# Redesigning a minibinder against cellular retinoic acid-binding protein 1

Our target is cellular retinoic acid-binding protein 1.

Target sequence: MPADYNGRWEMVTNENFEEVMKALDIDFATRKIASHLHQTKVIVQKGDKFETQTLSTFRNYEVNFTIGEEFEEQTKALDNRKVMTLVTWDGDKLVCVQRGEKANRGWKQWIEGDLLHLEITALDKVCKRALQALATLLHLLFQVHHLFCHHSLVEVSQNPKSRQNPRRGP

Starting binder: SAHEFIMRVIDAVKRAVMMPLEQFVRVLRRLVAEVREYIRTHRVTPQDRADLEEMLRDLEEQLREDERRLRAARAASGGGSNQ

The two are predicted to dock like this:
């Protein structure tokens, strides 16, 4: 197994997705909704077989595939087209070609550290996403709170103009 | 669904990251209780159960740490001076 994609991955960045949606003829209202959605990708990988879900409050999308086995995909959660989809390994990266009406359609997916990267293409447009494992995101949020508590204490103690209340309770 | 529940827990932590320690501890206590109850009362896939149990362990560890910090902060502010 060239890489382990198993997990629950929370989208943290989504660059240029609107341009890919324009290339796929997605209407304005849908593009604005989809551009601001938080998405989670759930991947179950068993050898060369992948069960994937893309989850949001707007639409959910499931696609299952086996490496090297071309299949007909209907892209219901996006532009609702039929494409012939083939996913292959390029080293530790997943490379997907989606043959159909729109040229140069596909995606690439790879892991660097704690991030899953997804690059989505259609015509001359490229969207770049980064997703973070759920456990890593939770730990980051705990760190943000710890820094907030430290920063707030330091700011209060170092600001001679601030009014201090020595009897502050909970 | 389990996914919707998991995302509600994450959103609750996100909303709480700018709260004072005492309020954050109260949020963590509530979330730990909610995750435990969800695991006990729902049928979920093995993958969702593993994710919920991992999330629960992480919340519980953070809660224990922050409860220690809160007790220390209360002791320091309410301790009598002998000096």
């Amino acid at each position: 197994m060239p890489a382990d994609y198993n997990g629950r991955w929370e989208m943290v960045t989504n660059e240029n997705f609107e341009e890919v949606m324009k290339a796929l003829d997605i209407d304005f209202a849908t593009r604005k909704i989809a551009s601001h959605l938080h998405q989670t990708k759930v991947i179950v990988q068993k050898g060369d077989k992948f069960e994937t879900q893309t989850l949001s409050t707007f639409r959910n999308y499931e696609v299952n595939f086996t490496i090297g086995e071309e299949f007909e995909e209907q892209t219901k959660a996006l532009d609702n087209r039929k494409v012939m989809t083939l996913v292959t390994w390029d080293g530790d990266k997943l490379v997907c070609v989606q043959r159909g009406e729109k040229a140069n359609r596909g995606w690439k997916q790879w892991i660097e550290g704690d991030l899953l990267h997804l690059e989505i293409t259609a015509l001359d447009k490229v969207c770049k996403r980064a997703l973070q494992a759920l456990a890593t995101l939770l730990h980051l949020l705990f760190q943000v709170h710890h820094l907030f508590c430290h920063h707030s204490l330091v700011e209060v103690s170092q600001n001679p103009k601030s009014r201090q209340n020595p009897r502050r309770g909970p | 669904s389990a996914h919707e529940f998991i995302m509600r827990v994450i959103d609750a932590v996100k909303r709480a990251v700018m709260m004072p320690l005492e309020q954050f501890v109260r949020v963590l206590r509530r979330l730990v209780a909610e995750v435990r109850e969800y695991i006990r009362t729902h049928r979920v896939t093995p993958q969702d159960r593993a994710d919920l149990e991992e999330m629960l362990r992480d919340l519980e560890e953070q809660l224990r740490e922050d409860e220690r910090r809160l007790r220390a902060a209360r002791a320091a502010s309410g301790g009598g001076s002998n000096q």

Every structure and every change in binding we discuss is a computed prediction, and none has been measured.

## H3→K

We begin in the binder's first helix with H3→K, and the variant ranks lower than the starting design, our incumbent. Histidine packs against the target's strand residues T40 and L55, whereas with lysine the binder cannot be placed reliably. Perhaps a flexible, charged chain is a poor substitute for the ring, especially near the target's positive R8.

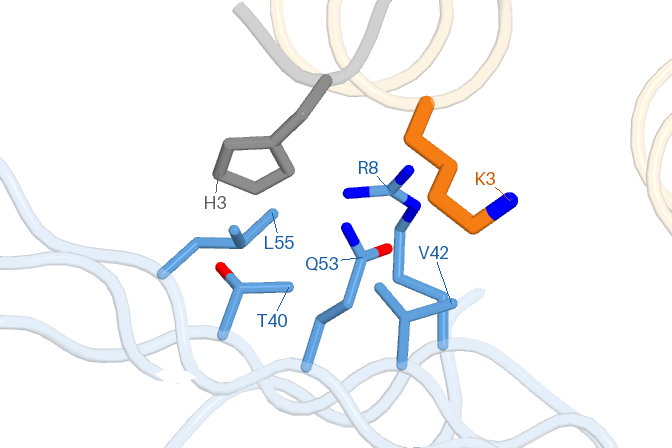
H3→K near the target's R8, T40 and L55, with the old side chain gray, the new one orange and target residues blue. Each close-up shows one of several predicted models, with close polar atoms joined by dashes; the discussion ignores those that don't recur across predictions.

## L28→Y and R74→L

With L28→Y and R74→L together, predicted binding is sharply reduced. In the second helix, L28 only grazes the target's F142, while R74, in the third, has no lasting contact. The variant's position is uncertain. Tyrosine may be too bulky, but we cannot separate the two replacements.

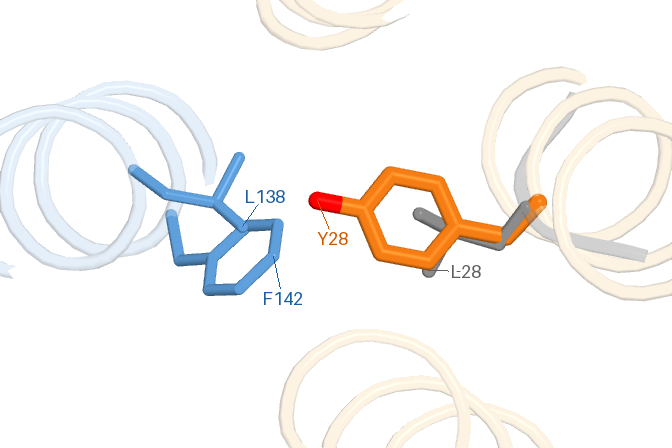
L28→Y laid onto the earlier pose, beside the target's L138 and F142.

## F24→Y

Now take F24→Y, in the second helix: predicted affinity is much lower. The phenylalanine lies against F142 and H145 on the target's helix, and adding just a hydroxyl leaves us without a dependable model of the complex. I would infer that this spot has little room for the polar group, or no partner for it.

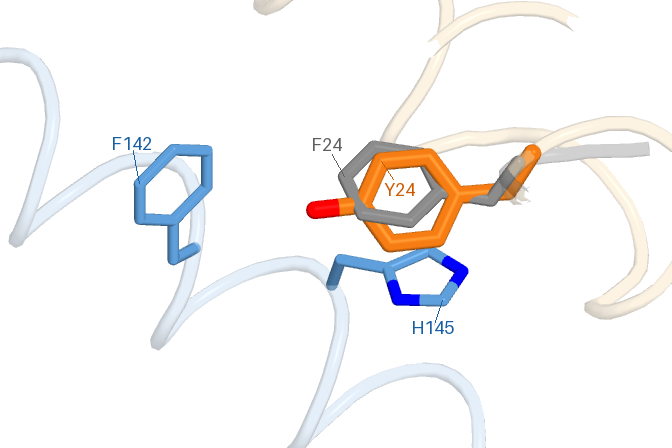
F24→Y overlaid on the earlier pose, with the target's F142 and H145.

## A16→E and R74→I

The pair A16→E and R74→I ranks far below the incumbent. A16, in the first helix, just brushes the target's H145, and R74 makes no steady contact. Again, no clear binding arrangement emerges. A larger, charged residue at 16 could be responsible, although both variants that remove R74 fare badly, so that loss may matter too.

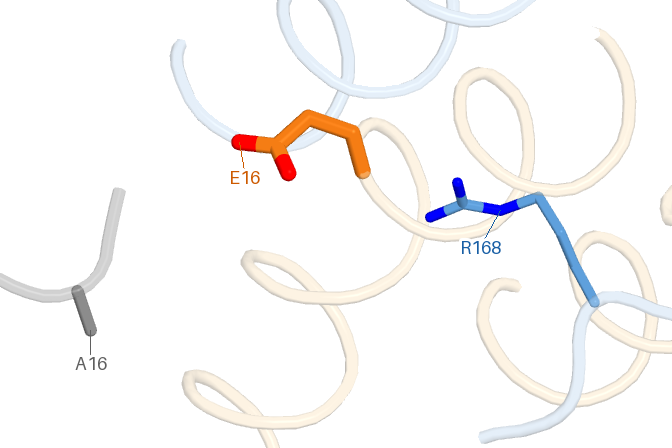
A16→E laid onto the earlier pose, with the target's R168.

## H3→Q

Back at binder position 3, H3→Q reduces predicted binding. Histidine's packing on the target's T40 and L55 gives way to an uncertain placement of the binder. Glutamine is neutral, so positive charge is unlikely to be the whole story with lysine. What the two share is a long, flexible chain.

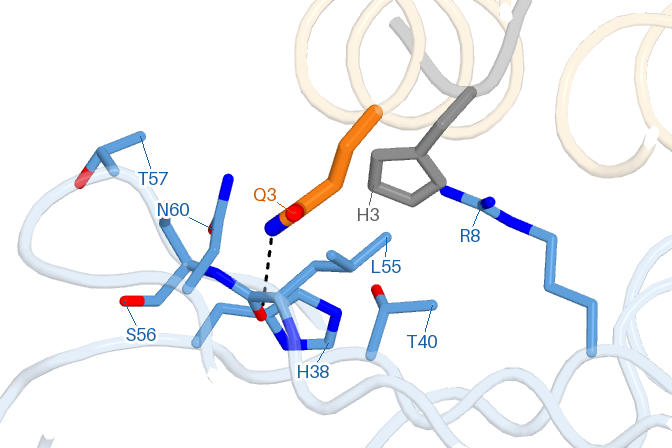
H3→Q among the target's R8, H38, T40 and L55.

## D48→I

Moving to the third helix, we try D48→I, and predicted binding is essentially unchanged. Aspartate forms a salt bridge with the target's R8; isoleucine makes no lasting contact, while the binder's I6 gains packing on the target's L134. The bridge seems dispensable, perhaps because the binder's D51 also pairs with R8. We keep the incumbent.

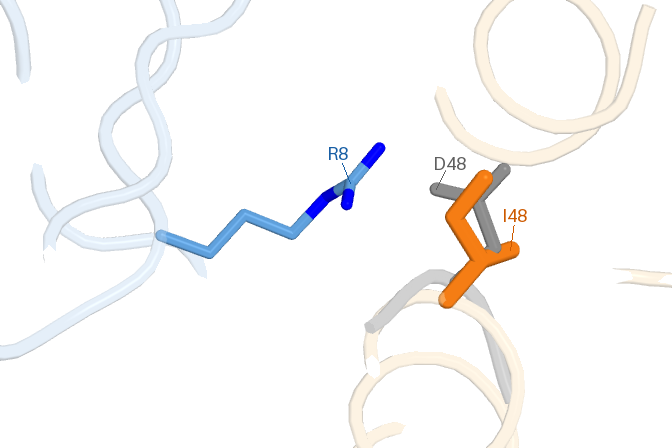
D48→I and the target's R8, with the old binder laid onto the new pose.

## M55→W

For M55→W, also in the third helix, predicted affinity is far lower. The methionine makes only glancing contact with the target's L138, and the tryptophan variant has no trustworthy fit. A light contact need not mean spare room: a rigid double ring may clash where methionine can bend away.

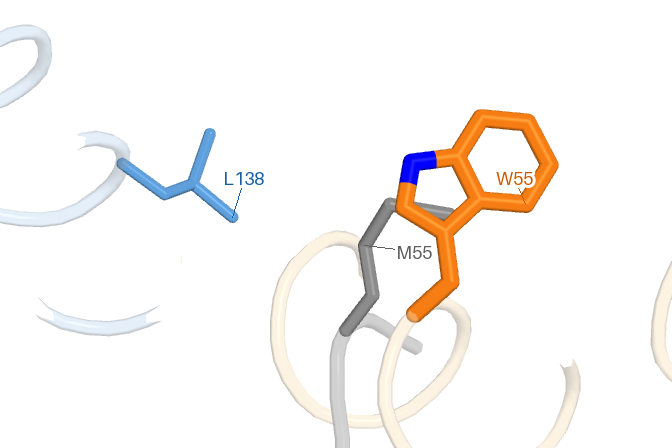
M55→W overlaid on the earlier pose, next to the target's L138.

## M19→F and E22→L

Combining M19→F with E22→L greatly reduces predicted binding. M19, in the loop after the first helix, hydrogen-bonds through its backbone to the target's H145, while E22, in the second helix, has no steady partner there. The variant cannot be positioned with confidence. Phenylalanine has the same backbone groups, so the old contacts do not explain the loss.

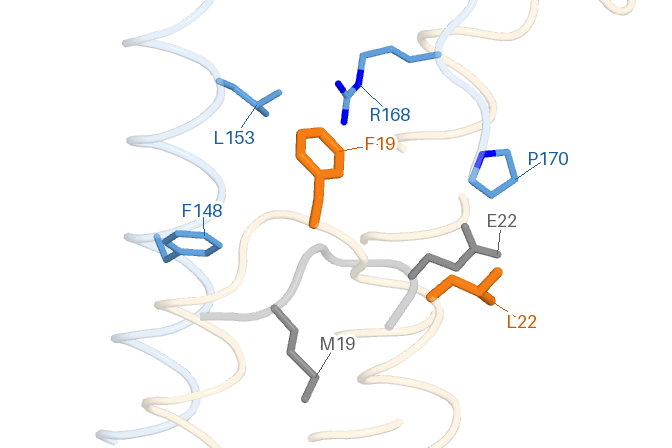
M19→F and E22→L laid onto the earlier pose, with the target's F148, L153, R168 and P170.

## M7→Q

In the first helix, M7→Q improves predicted binding. Methionine scarcely reaches the target's E10, but glutamine hydrogen-bonds to both E10 and T40. The binder shifts, and its I10 now packs on the target's E10. An amide can both donate and accept hydrogen bonds, which plausibly suits this polar stretch of sheet. This variant becomes the incumbent.

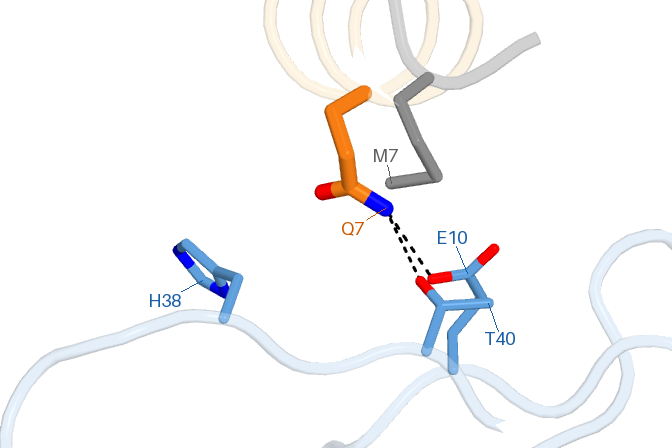
M7→Q beside the target's E10, H38 and T40.

## L21→I and D66→S

Adding L21→I and D66→S gives a variant that ranks lower. At position 21, in the second helix, either residue only skims the target's H145 and C149. In the third helix, serine loses aspartate's faint contact with H145. Such small differences explain little, though both new residues are generally less favorable in helices than leucine or alanine.

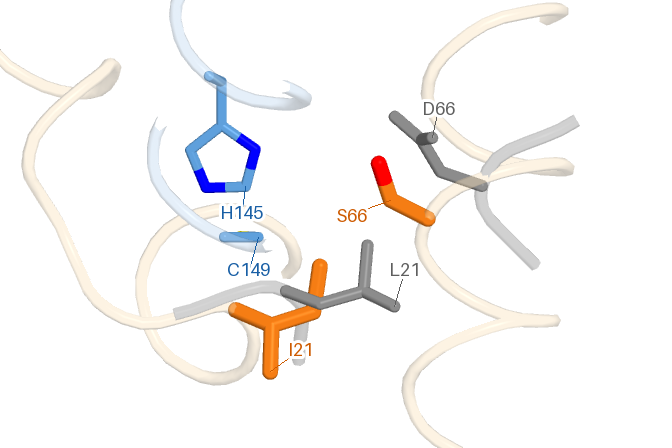
L21→I and D66→S, with the target's H145 and C149.

## D58→V

Next comes D58→V, in the third helix, and predicted affinity is much higher. The aspartate hydrogen-bonds to the target's H139 in the starting design, but in the shifted incumbent it merely grazes A135 and F142. Valine packs against L138, H139 and F142, and the binder's H3 gains a hydrogen bond to the target's R8. We have probably exchanged a poorly satisfied charge for a good fit on a largely hydrophobic patch. V58 joins Q7 in the incumbent.

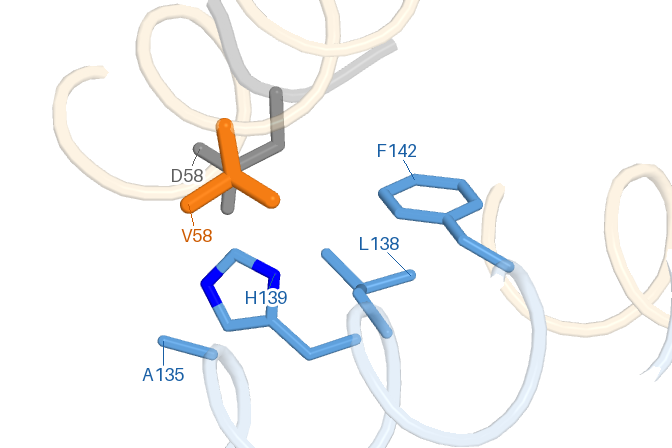
D58→V against the target's A135, L138, H139 and F142.

## H3→N and M18→G

The variant carrying H3→N and M18→G ranks higher. Asparagine keeps histidine's hydrogen bond to the target's R8 and its packing on L55, but gives up T40. In the binder's loop, glycine loses most of methionine's contact with the target's F148.

Notice that losing contacts does not explain a gain. The short amide may position the hydrogen bond well, or glycine may relax the loop. We cannot credit either alone, and both go forward.

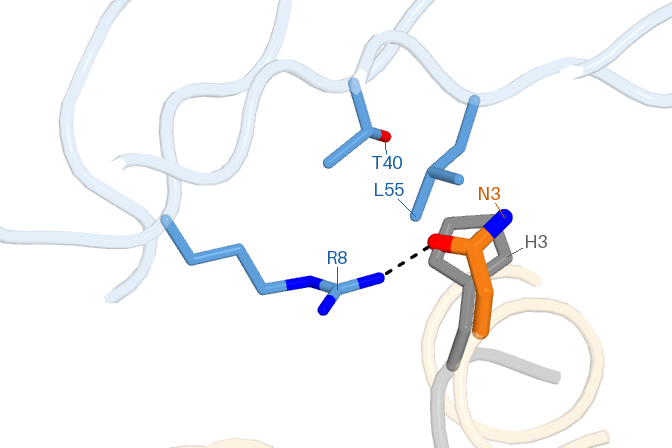
H3→N with the target's R8, T40 and L55.

## V13→M

With V13→M, in the first helix, predicted affinity stays about level. Valine packs on the target's L141 and F142, methionine only on F142. Meanwhile, the binder's M55 gains packing on the target's L134, and its L59 on F142. These changes may roughly cancel, and we stay with valine.

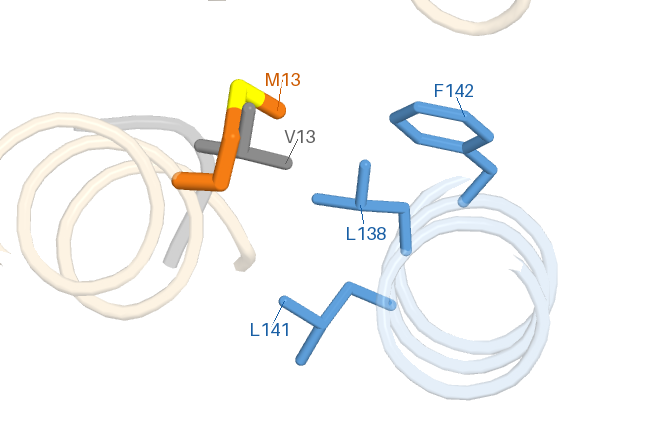
V13→M near the target's L138, L141 and F142.

## D51→E

Lengthening an acid in the third helix, D51→E, lowers predicted affinity. Both residues pack on the target's R8 and form a salt bridge with it. Glutamate also reaches V42, and the binder's M55 picks up the target's L134. The contacts do not account for the decline, though the longer chain may be more costly to hold still. D51 remains.

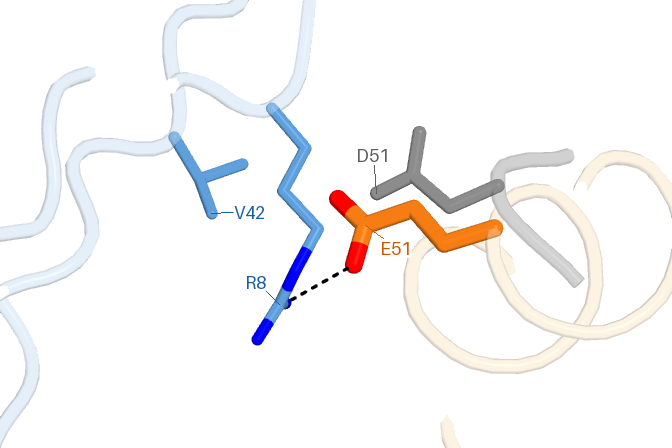
D51→E beside the target's R8 and V42.

## D51→S and V58→Q

When we pair D51→S with V58→Q, predicted binding is reduced. Serine cannot form the salt bridge and only brushes the target's R8 and L134. Glutamine hydrogen-bonds to the backbone of the target's A135 and packs on A135 and L138, but loses valine's contacts with H139 and F142. Either loss could outweigh the new bond.

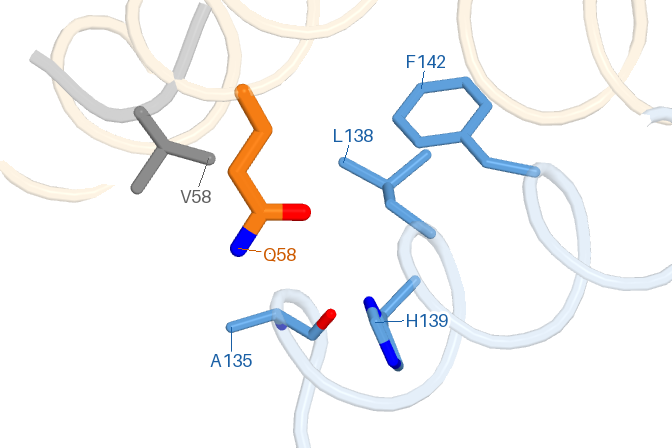
V58→Q with the target's A135, L138, H139 and F142.

## N3→V and V58→I

N3→V together with V58→I ranks far lower than the incumbent. Valine at 3 still packs on the target's L55 but cannot hydrogen-bond to R8. Isoleucine keeps the contacts at 58 and adds the target's A135, while the binder's L28 and M55 gain packing on F142 and L138, respectively.

But look at the target's sheet: the binder's Q7 loses its hydrogen bonds to E10 and T40, and its Q47 comes off V44. Extra packing on the helix seems to come at the sheet's expense, though either replacement could be the cause.

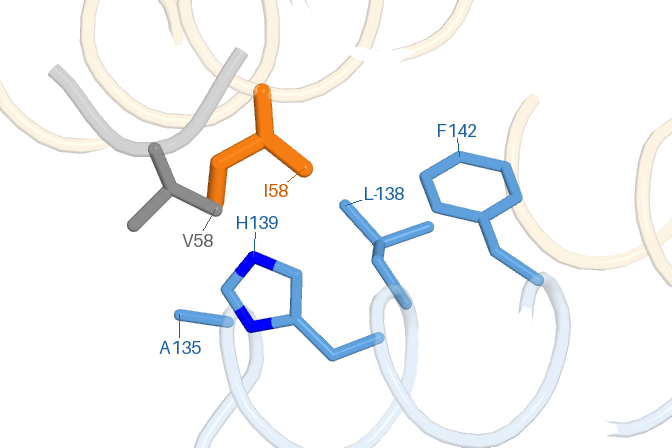
V58→I against the target's A135, L138, H139 and F142.

## What this target wants

Our best design carries H3→N, M7→Q, M18→G and D58→V. It ranks far above the start, and its interface is predicted with confidence.

Final binder: SANEFIQRVIDAVKRAVGMPLEQFVRVLRRLVAEVREYIRTHRVTPQDRADLEEMLRVLEEQLREDERRLRAARAASGGGSNQ

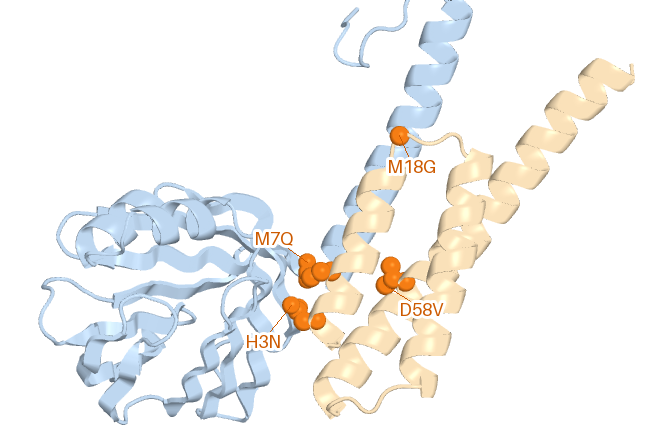
The final complex, with the target pale blue, the binder pale orange and side chains that differ from the start as orange spheres.

The predictions favor a binder that holds two surfaces at once. Toward the target's sheet, they favor polar side chains of the right reach: Q7 to hydrogen-bond with E10, H38 and T40, a compact asparagine or histidine at 3 to bond with R8, and the short acid D51 to pair with that same arginine. The binder's Q47 adds packing on V42 and V44, while an acid at 48 appears optional.

Toward the target's helix, they favor closely fitted hydrophobic residues, most clearly valine at 58 against L138, H139 and F142, and phenylalanine at 24 against F142 and H145. The binder's I6 and I10 cover L134, and its V13 and V17 cover L141, although those four are largely untested. The backbone of M19 bonds to the target's H145.

The predictions argue against lysine or glutamine at binder position 3, tyrosine at 24, tryptophan at 55, glutamate at 51 and aspartate at 58. More contact is not enough in itself: the favored design packs against the helix while keeping its hydrogen bonds to the sheet.